# Reshaping an antibody against a DUF4258 protein

The target is a DUF4258 domain-containing protein from the DPANN group.

Target sequence: MKIINIEMHAFFRMIERGQRYGLDYIETKERAFNTVRSGRFAARKHLSKKHKTYCSYFSDNLSFFVVCLERDDKILIKTVIIEEGKE

Starting antibody Fv: VH: QVQLVQSGAEVKKPGASVKVSCKASGYTFTDYFIHWVRQAPGQGLEWMGTIFPGVGRTNYAQKFQGRVSMTRDTSTSTVYMELSSLRYEDTAVYYCARLASFLPTSRDGTLLVTADYWGQGTLVTVSS VL: QSVLTQPASVSGSPGQSITISCTGTSSDIGNYDSVSWYQQHPGKAPKLMIYEVSNRPSGVSSRFSGSKSGNTASLTISGLQAEDEADYYCFSPAGSGSRVFGGGTKLTVL

Numbering is sequential along each chain. The target site consists of helices and loops, with a hydrophobic patch at Phe11 and Phe12, a turn from Gly22 to Asp24, and then Tyr25 and Ile26. Asp24, Glu27, Glu30 and Asp60 supply negative charge.

All structures and outcomes here are computed predictions, plausible but unverified by measurement. Each trial is compared with the best design so far, called the working design.

## Trial 1: light Arg99Pro

Problem: Is predicted binding lower or higher after light Arg99Pro?

Solution: Lower. Light Arg99, in CDR-L3, forms a salt bridge with target Asp24, whereas the proline variant cannot be placed reliably on the target. Arginine's particular fit against this carboxylate probably matters, and proline may also distort the loop. The starting design stays.

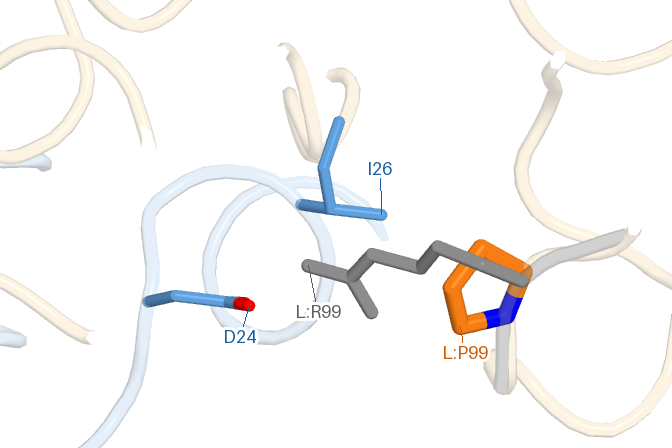
Light Arg99Pro is overlaid on the earlier pose near target Asp24 and Ile26, with the old side chain gray, the new one orange and target residues blue. In every panel, a dashed line is a polar contact in that particular model; the text goes by what most predictions agree on, which may be fewer bonds.

## Trial 2: heavy Pro104Ile

Problem: Is the heavy Pro104Ile variant expected to bind worse than the working design?

Solution: No, it is predicted to bind far better. In CDR-H3, heavy Pro104 rests against target Phe12, while isoleucine only grazes target Gln19. Heavy Asp31 also loses its backbone hydrogen bond to Gln19, and heavy Leu111 leaves target Phe11. These contacts do not explain the gain, although removing proline may let the loop adopt a more suitable shape. The replacement is carried forward.

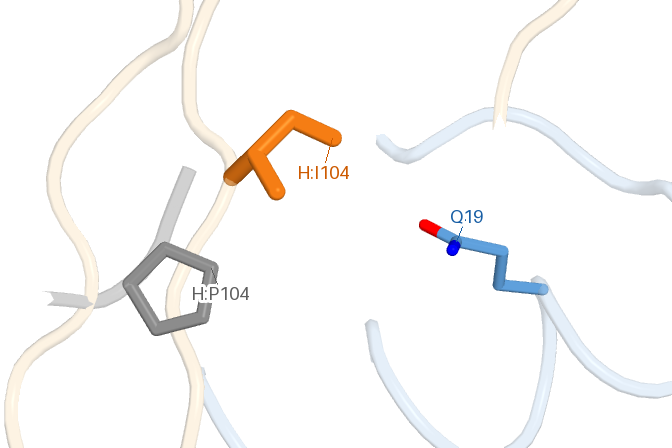
Heavy Pro104Ile appears beside target Gln19, with the old binder laid onto the new pose.

## Trial 3: heavy Val55Ile and Leu103Arg

Problem: Do heavy Val55Ile and Leu103Arg loosen the modelled hold on the target?

Solution: Yes, the predicted hold is greatly reduced. In CDR-H2, heavy position 55 goes from brushing target Arg20, Tyr21 and Gly22 to packing against Tyr21. In CDR-H3, heavy position 103 trades a faint touch on target Ile15 for packing against Gln19.

Heavy Leu111 regains target Phe11, but light Glu52 loses its hydrogen bond to target Tyr25. A charge near the hydrophobic patch may be costly, though neither replacement can be blamed alone. Both are dropped.

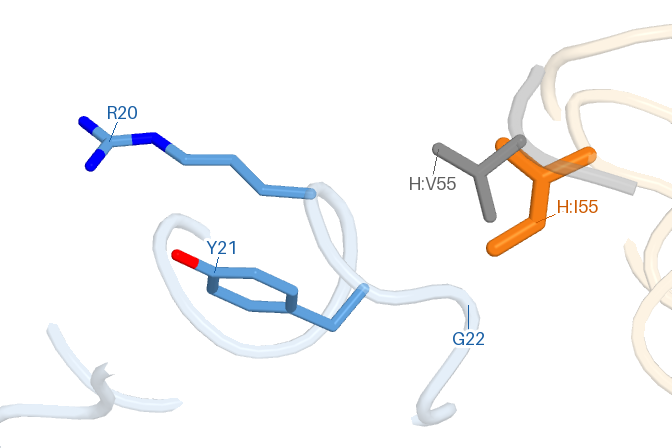
Heavy Val55Ile is shown with target Arg20, Tyr21 and Gly22.

## Trial 4: heavy Leu103Phe and Ile104Trp

Problem: Is pairing heavy Leu103Phe with Ile104Trp predicted to enhance affinity, reduce it or leave it alone?

Solution: It sharply reduces predicted affinity. The old CDR-H3 side chains only skim target Ile15 and Gln19, respectively, and with the larger rings no dependable complex emerges. A loose contact need not mean spare room: the pair may crowd the helix or reshape the loop. Their effects cannot be separated, and neither is kept.

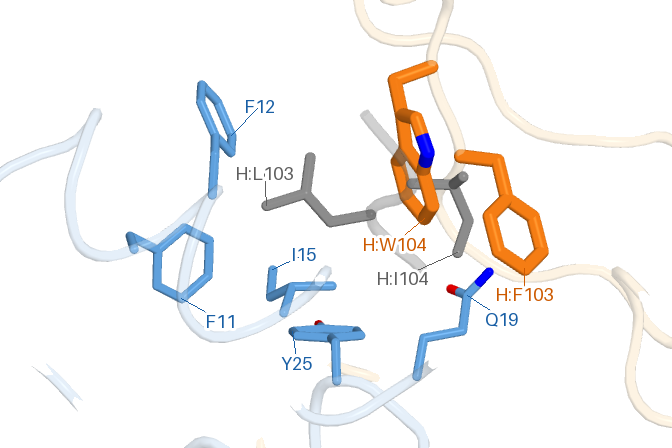
Heavy Leu103Phe and Ile104Trp are overlaid on the earlier pose near target Phe11, Phe12, Ile15, Gln19 and Tyr25.

## Trial 5: heavy Arg57Trp

Problem: Does heavy Arg57Trp sacrifice predicted binding strength?

Solution: Yes, a great deal. Heavy Arg57, in CDR-H2, lies against target Gly22, Leu23 and Asp60 and forms a salt bridge with Asp60, despite the like charge of target Arg31 nearby. The tryptophan variant's placement is uncertain. A rigid, neutral ring probably cannot substitute for a flexible chain with a positive tip, and arginine stays.

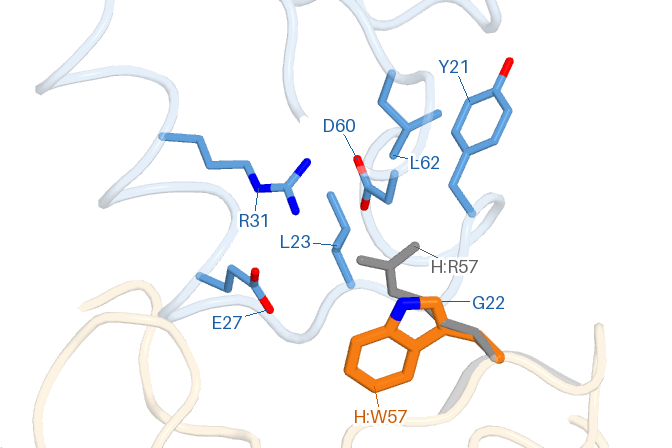
Heavy Arg57Trp is overlaid on the earlier pose among target residues including Gly22, Leu23, Glu27, Arg31 and Asp60.

## Trial 6: heavy Phe33Met

Problem: True or false: with heavy Phe33Met, predicted binding falls below that of the working design.

Solution: True, it falls far below. Heavy Phe33, in CDR-H1, covers the target turn at Gly22, Leu23 and Asp24. Methionine yields no trustworthy arrangement. Both side chains are hydrophobic, so the turn probably favors the flat, rigid face of a ring. Phenylalanine remains.

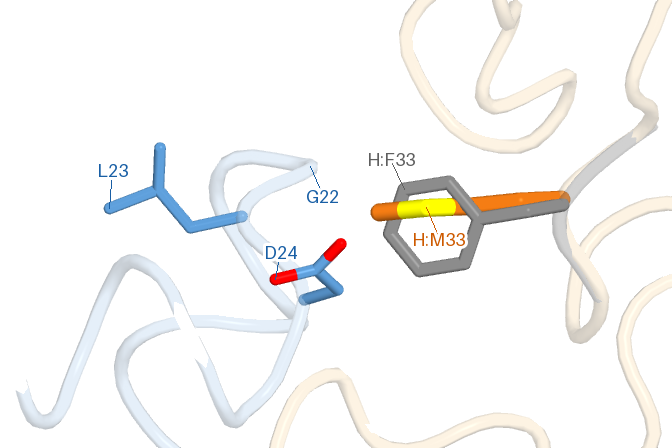
Heavy Phe33Met is overlaid on the earlier pose beside target Gly22, Leu23 and Asp24.

## Trial 7: light Glu52Trp

Problem: Does light Glu52Trp leave computed binding lower or higher?

Solution: Lower. Light Glu52, in CDR-L2, hydrogen-bonds to target Tyr25, which tryptophan scarcely reaches. Elsewhere, heavy Phe102 gains packing on target Ile15 and light Ser96 gains a backbone hydrogen bond to target Glu30, while light Tyr32 loses its bond to Glu30. The gains apparently fail to repay the lost polar contacts, so glutamate is retained.

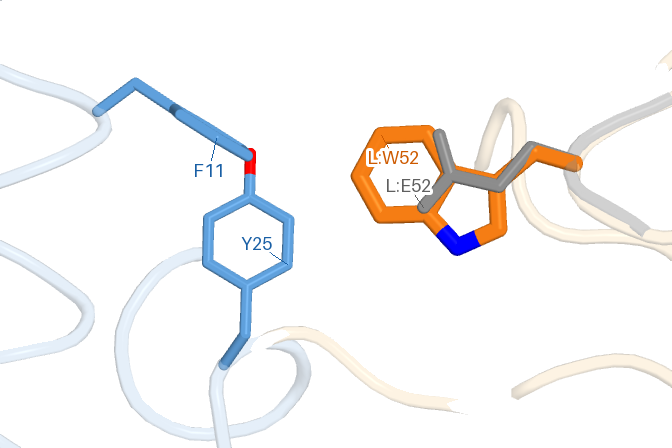
Light Glu52Trp appears with target Phe11 and Tyr25, with the old binder laid onto the new pose.

## Trial 8: heavy Leu103Asp

Problem: Is the heavy Leu103Asp variant a worse predicted binder than the working design?

Solution: Yes, far worse. Heavy Leu103 makes only glancing contact with target Ile15, yet aspartate leaves the binding geometry unresolved. A carboxylate is probably costly to shield from water beside this hydrophobic surface. Together with the earlier arginine and phenylalanine combinations, this suggests a preference for a moderate, uncharged side chain. Leucine stays.

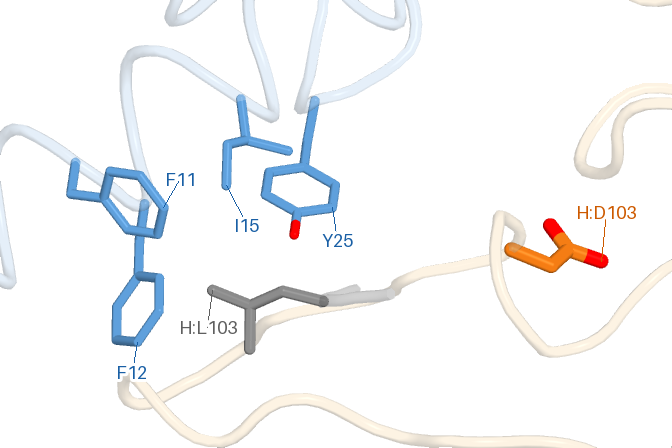
Heavy Leu103Asp is overlaid on the earlier pose near target Phe11, Phe12, Ile15 and Tyr25.

## Trial 9: heavy Thr105Ser

Problem: Does heavy Thr105Ser reduce how well the antibody is expected to hold on?

Solution: No, the predicted hold becomes firmer. Neither residue at this CDR-H3 position touches the target consistently. However, heavy Arg57 gains a hydrogen bond to the backbone of target Tyr21, and heavy Leu103 settles against target Gln19. Removing threonine's methyl group may act indirectly by letting the loop seat differently. Serine joins the working design.

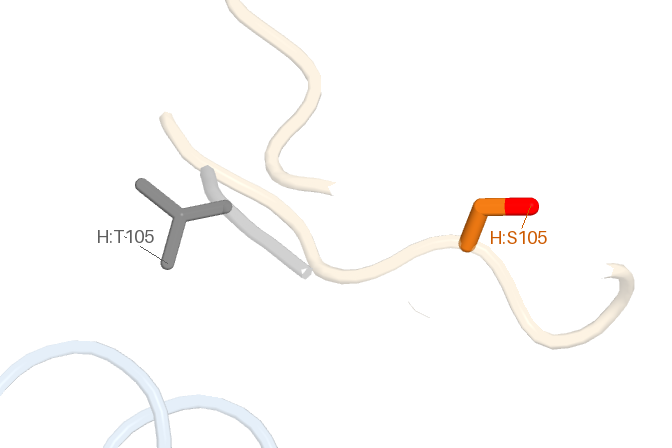
Heavy Thr105Ser is shown with the old binder laid onto the new pose and no target residue close enough to draw.

## Trial 10: light Ser96Asp

Problem: In the predictions, is light Ser96Asp affinity-enhancing, affinity-reducing or neutral?

Solution: Strongly affinity-reducing. Light Ser96, in CDR-L3, hydrogen-bonds through its backbone to target Glu30. With aspartate, no convincing bound arrangement appears. Repulsion from target Glu27 and Glu30 is a likely cause, since a side chain's charge counts even where the backbone makes the contact. Serine is kept.

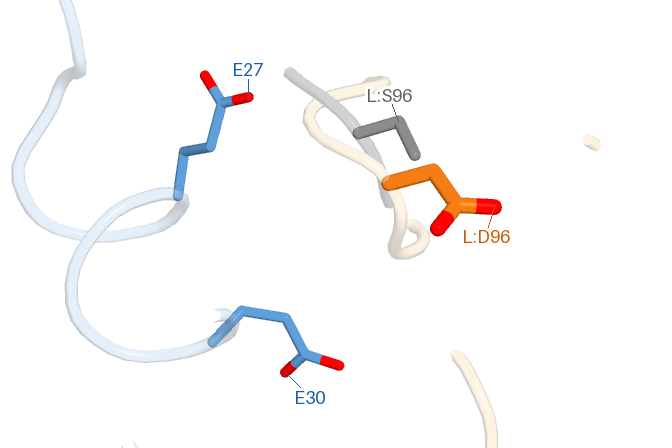
Light Ser96Asp is shown beside target Glu27 and Glu30.

## Trial 11: light Arg99Lys

Problem: Does light Arg99Lys give up computed binding strength?

Solution: Yes, the predicted loss is large, although lysine preserves the salt bridge to target Asp24. Light Ser34 gains packing on target Ile26, and light Gly97 gains a backbone hydrogen bond to target Glu27. Heavy Arg57 moves away from target Leu23 and Arg31, and heavy Leu103 leaves target Gln19.

These mixed changes do not readily explain the size of the loss. Charge alone seems insufficient, and arginine's broad, planar tip may set a geometry that lysine cannot. Arginine remains.

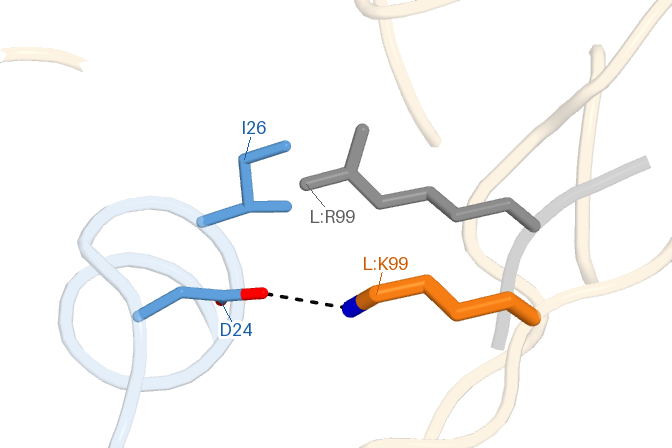
Light Arg99Lys is shown with target Asp24 and Ile26.

## Trial 12: light Tyr32Val

Problem: True or false: with light Tyr32Val, the antibody is no longer expected to bind as well as the working design.

Solution: True, predicted binding is much weaker. Light Tyr32, in CDR-L1, leans on target Ile26 and hydrogen-bonds to target Glu30. The valine variant has no reliable placement. A short, branched side chain may fill this space less well than a ring, but the result does not establish that the hydrogen bond is essential. Valine is rejected.

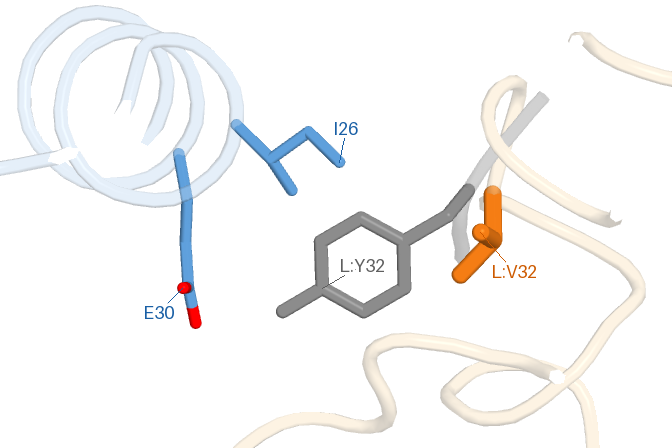
Light Tyr32Val is overlaid on the earlier pose near target Ile26 and Glu30.

## Trial 13: heavy Phe102Leu and light Arg99Gln

Problem: Is modelled binding lower or higher after heavy Phe102Leu and light Arg99Gln?

Solution: Much lower. Heavy Phe102, in CDR-H3, packs against target Tyr25, and light Arg99 pairs with target Asp24. The variant's contacts are too uncertain to describe. Losing the aromatic ring, the arginine or both could be responsible, and neither replacement goes forward.

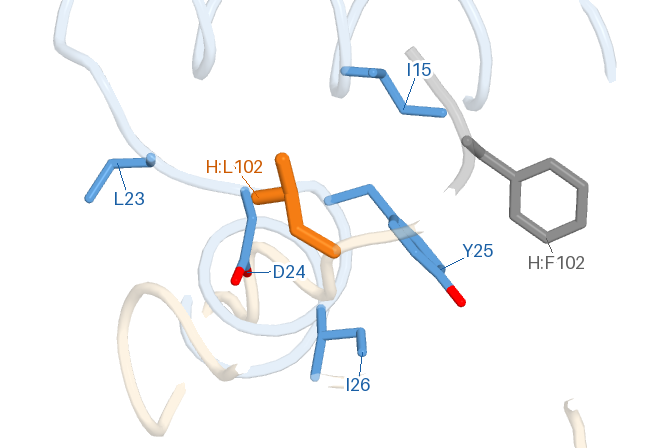
Heavy Phe102Leu is overlaid on the earlier pose near target Ile15, Leu23, Asp24, Tyr25 and Ile26.

## Trial 14: heavy Ile104Arg

Problem: Is the heavy Ile104Arg variant predicted to bind worse than the working design?

Solution: Yes, by a wide margin. By now heavy Ile104 nestles against target Phe12, Ile15 and Glu16, with its backbone hydrogen-bonded to target Gln19. Arginine might seem a partner for Glu16, but it gives no well-defined complex. This partly hydrophobic helix face probably suits a compact, nonpolar side chain, and isoleucine stays.

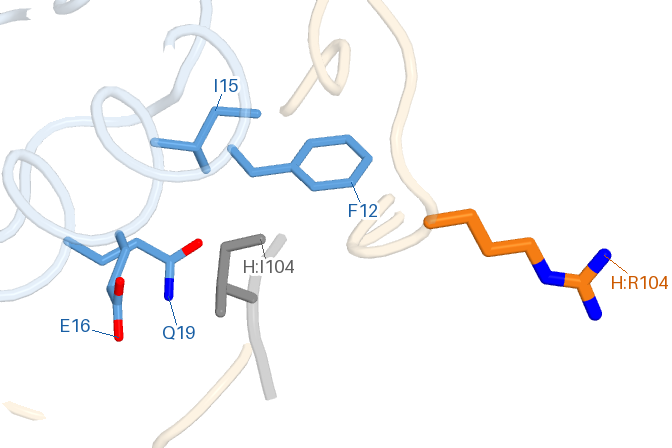
Heavy Ile104Arg is overlaid on the earlier pose beside target Phe12, Ile15, Glu16 and Gln19.

## Trial 15: heavy Leu111Phe and light Tyr32His

Problem: Do heavy Leu111Phe and light Tyr32His weaken the computed hold on the target?

Solution: No, the predicted hold tightens. In CDR-H3, heavy Leu111 contacts target Phe12, whereas phenylalanine spreads across Phe11, Phe12 and Ile15. Light His32 only brushes target Ile26 and Glu30, giving up tyrosine's packing and hydrogen bond.

Heavy Arg57 gains a salt bridge to target Glu27 but loses its bond to the backbone of target Tyr21, and heavy Leu103 leaves target Gln19. Broader aromatic packing is a plausible source of the gain, though neither replacement is tested alone. Both are carried forward.

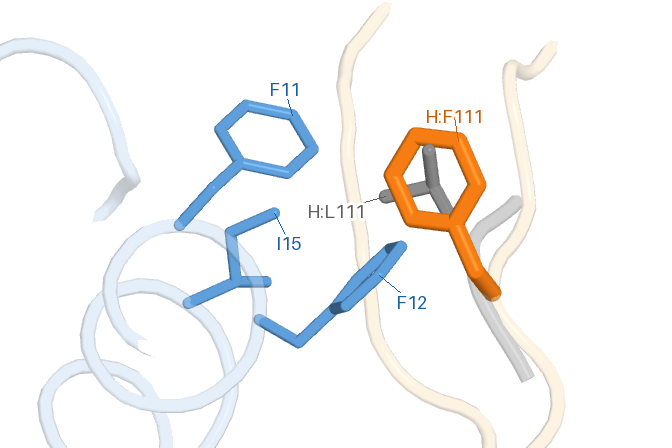
Heavy Leu111Phe is shown with target Phe11, Phe12 and Ile15.

## The resulting design

The best design overall combines heavy Pro104Ile, Thr105Ser and Leu111Phe with light Tyr32His. It is predicted to bind far better than the start, and its interface is modelled with confidence.

Final sequence: VH: QVQLVQSGAEVKKPGASVKVSCKASGYTFTDYFIHWVRQAPGQGLEWMGTIFPGVGRTNYAQKFQGRVSMTRDTSTSTVYMELSSLRYEDTAVYYCARLASFLISSRDGTFLVTADYWGQGTLVTVSS VL: QSVLTQPASVSGSPGQSITISCTGTSSDIGNHDSVSWYQQHPGKAPKLMIYEVSNRPSGVSSRFSGSKSGNTASLTISGLQAEDEADYYCFSPAGSGSRVFGGGTKLTVL

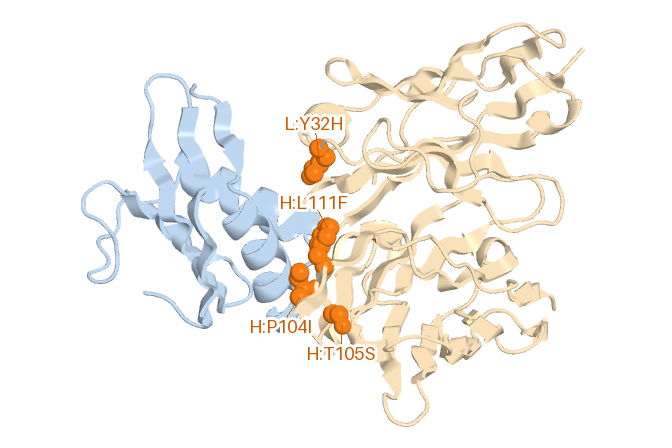
The whole final complex shows the target in pale blue, the binder in pale orange and the side chains that differ from the start as orange spheres.

## What this target wants from a binder

The predictions favor nonpolar coverage from CDR-H3. Heavy Phe111 lies on target Phe11, Phe12 and Ile15, and heavy Phe102 on target Phe11 and Tyr25. Compact heavy Ile104 meets target Ile15 and Glu16 while its backbone bonds to target Gln19. Beside it, leucine is preferred at heavy 103 and a small serine at heavy 105.

At the target's Gly22 turn, the favored design uses the rings of heavy Phe33 and Phe52, with heavy Val55 on neighboring target Tyr21. Arginines meet the acidic surface: light Arg99 pairs with target Asp24, and heavy Arg57 with target Glu27 and Asp60. Light Ser34 and Pro93 cover target Ile26, and the backbone of neutral light Ser96 bonds to target Glu30.

The predictions argue against charge or paired bulky rings at heavy 103 and 104, an acid at light 96, tryptophan at heavy 57 or light 52, and giving up the ring at heavy 33 or light 32. Even lysine at light 99 is disfavored, so a preserved salt bridge is no assurance of preserved predicted affinity.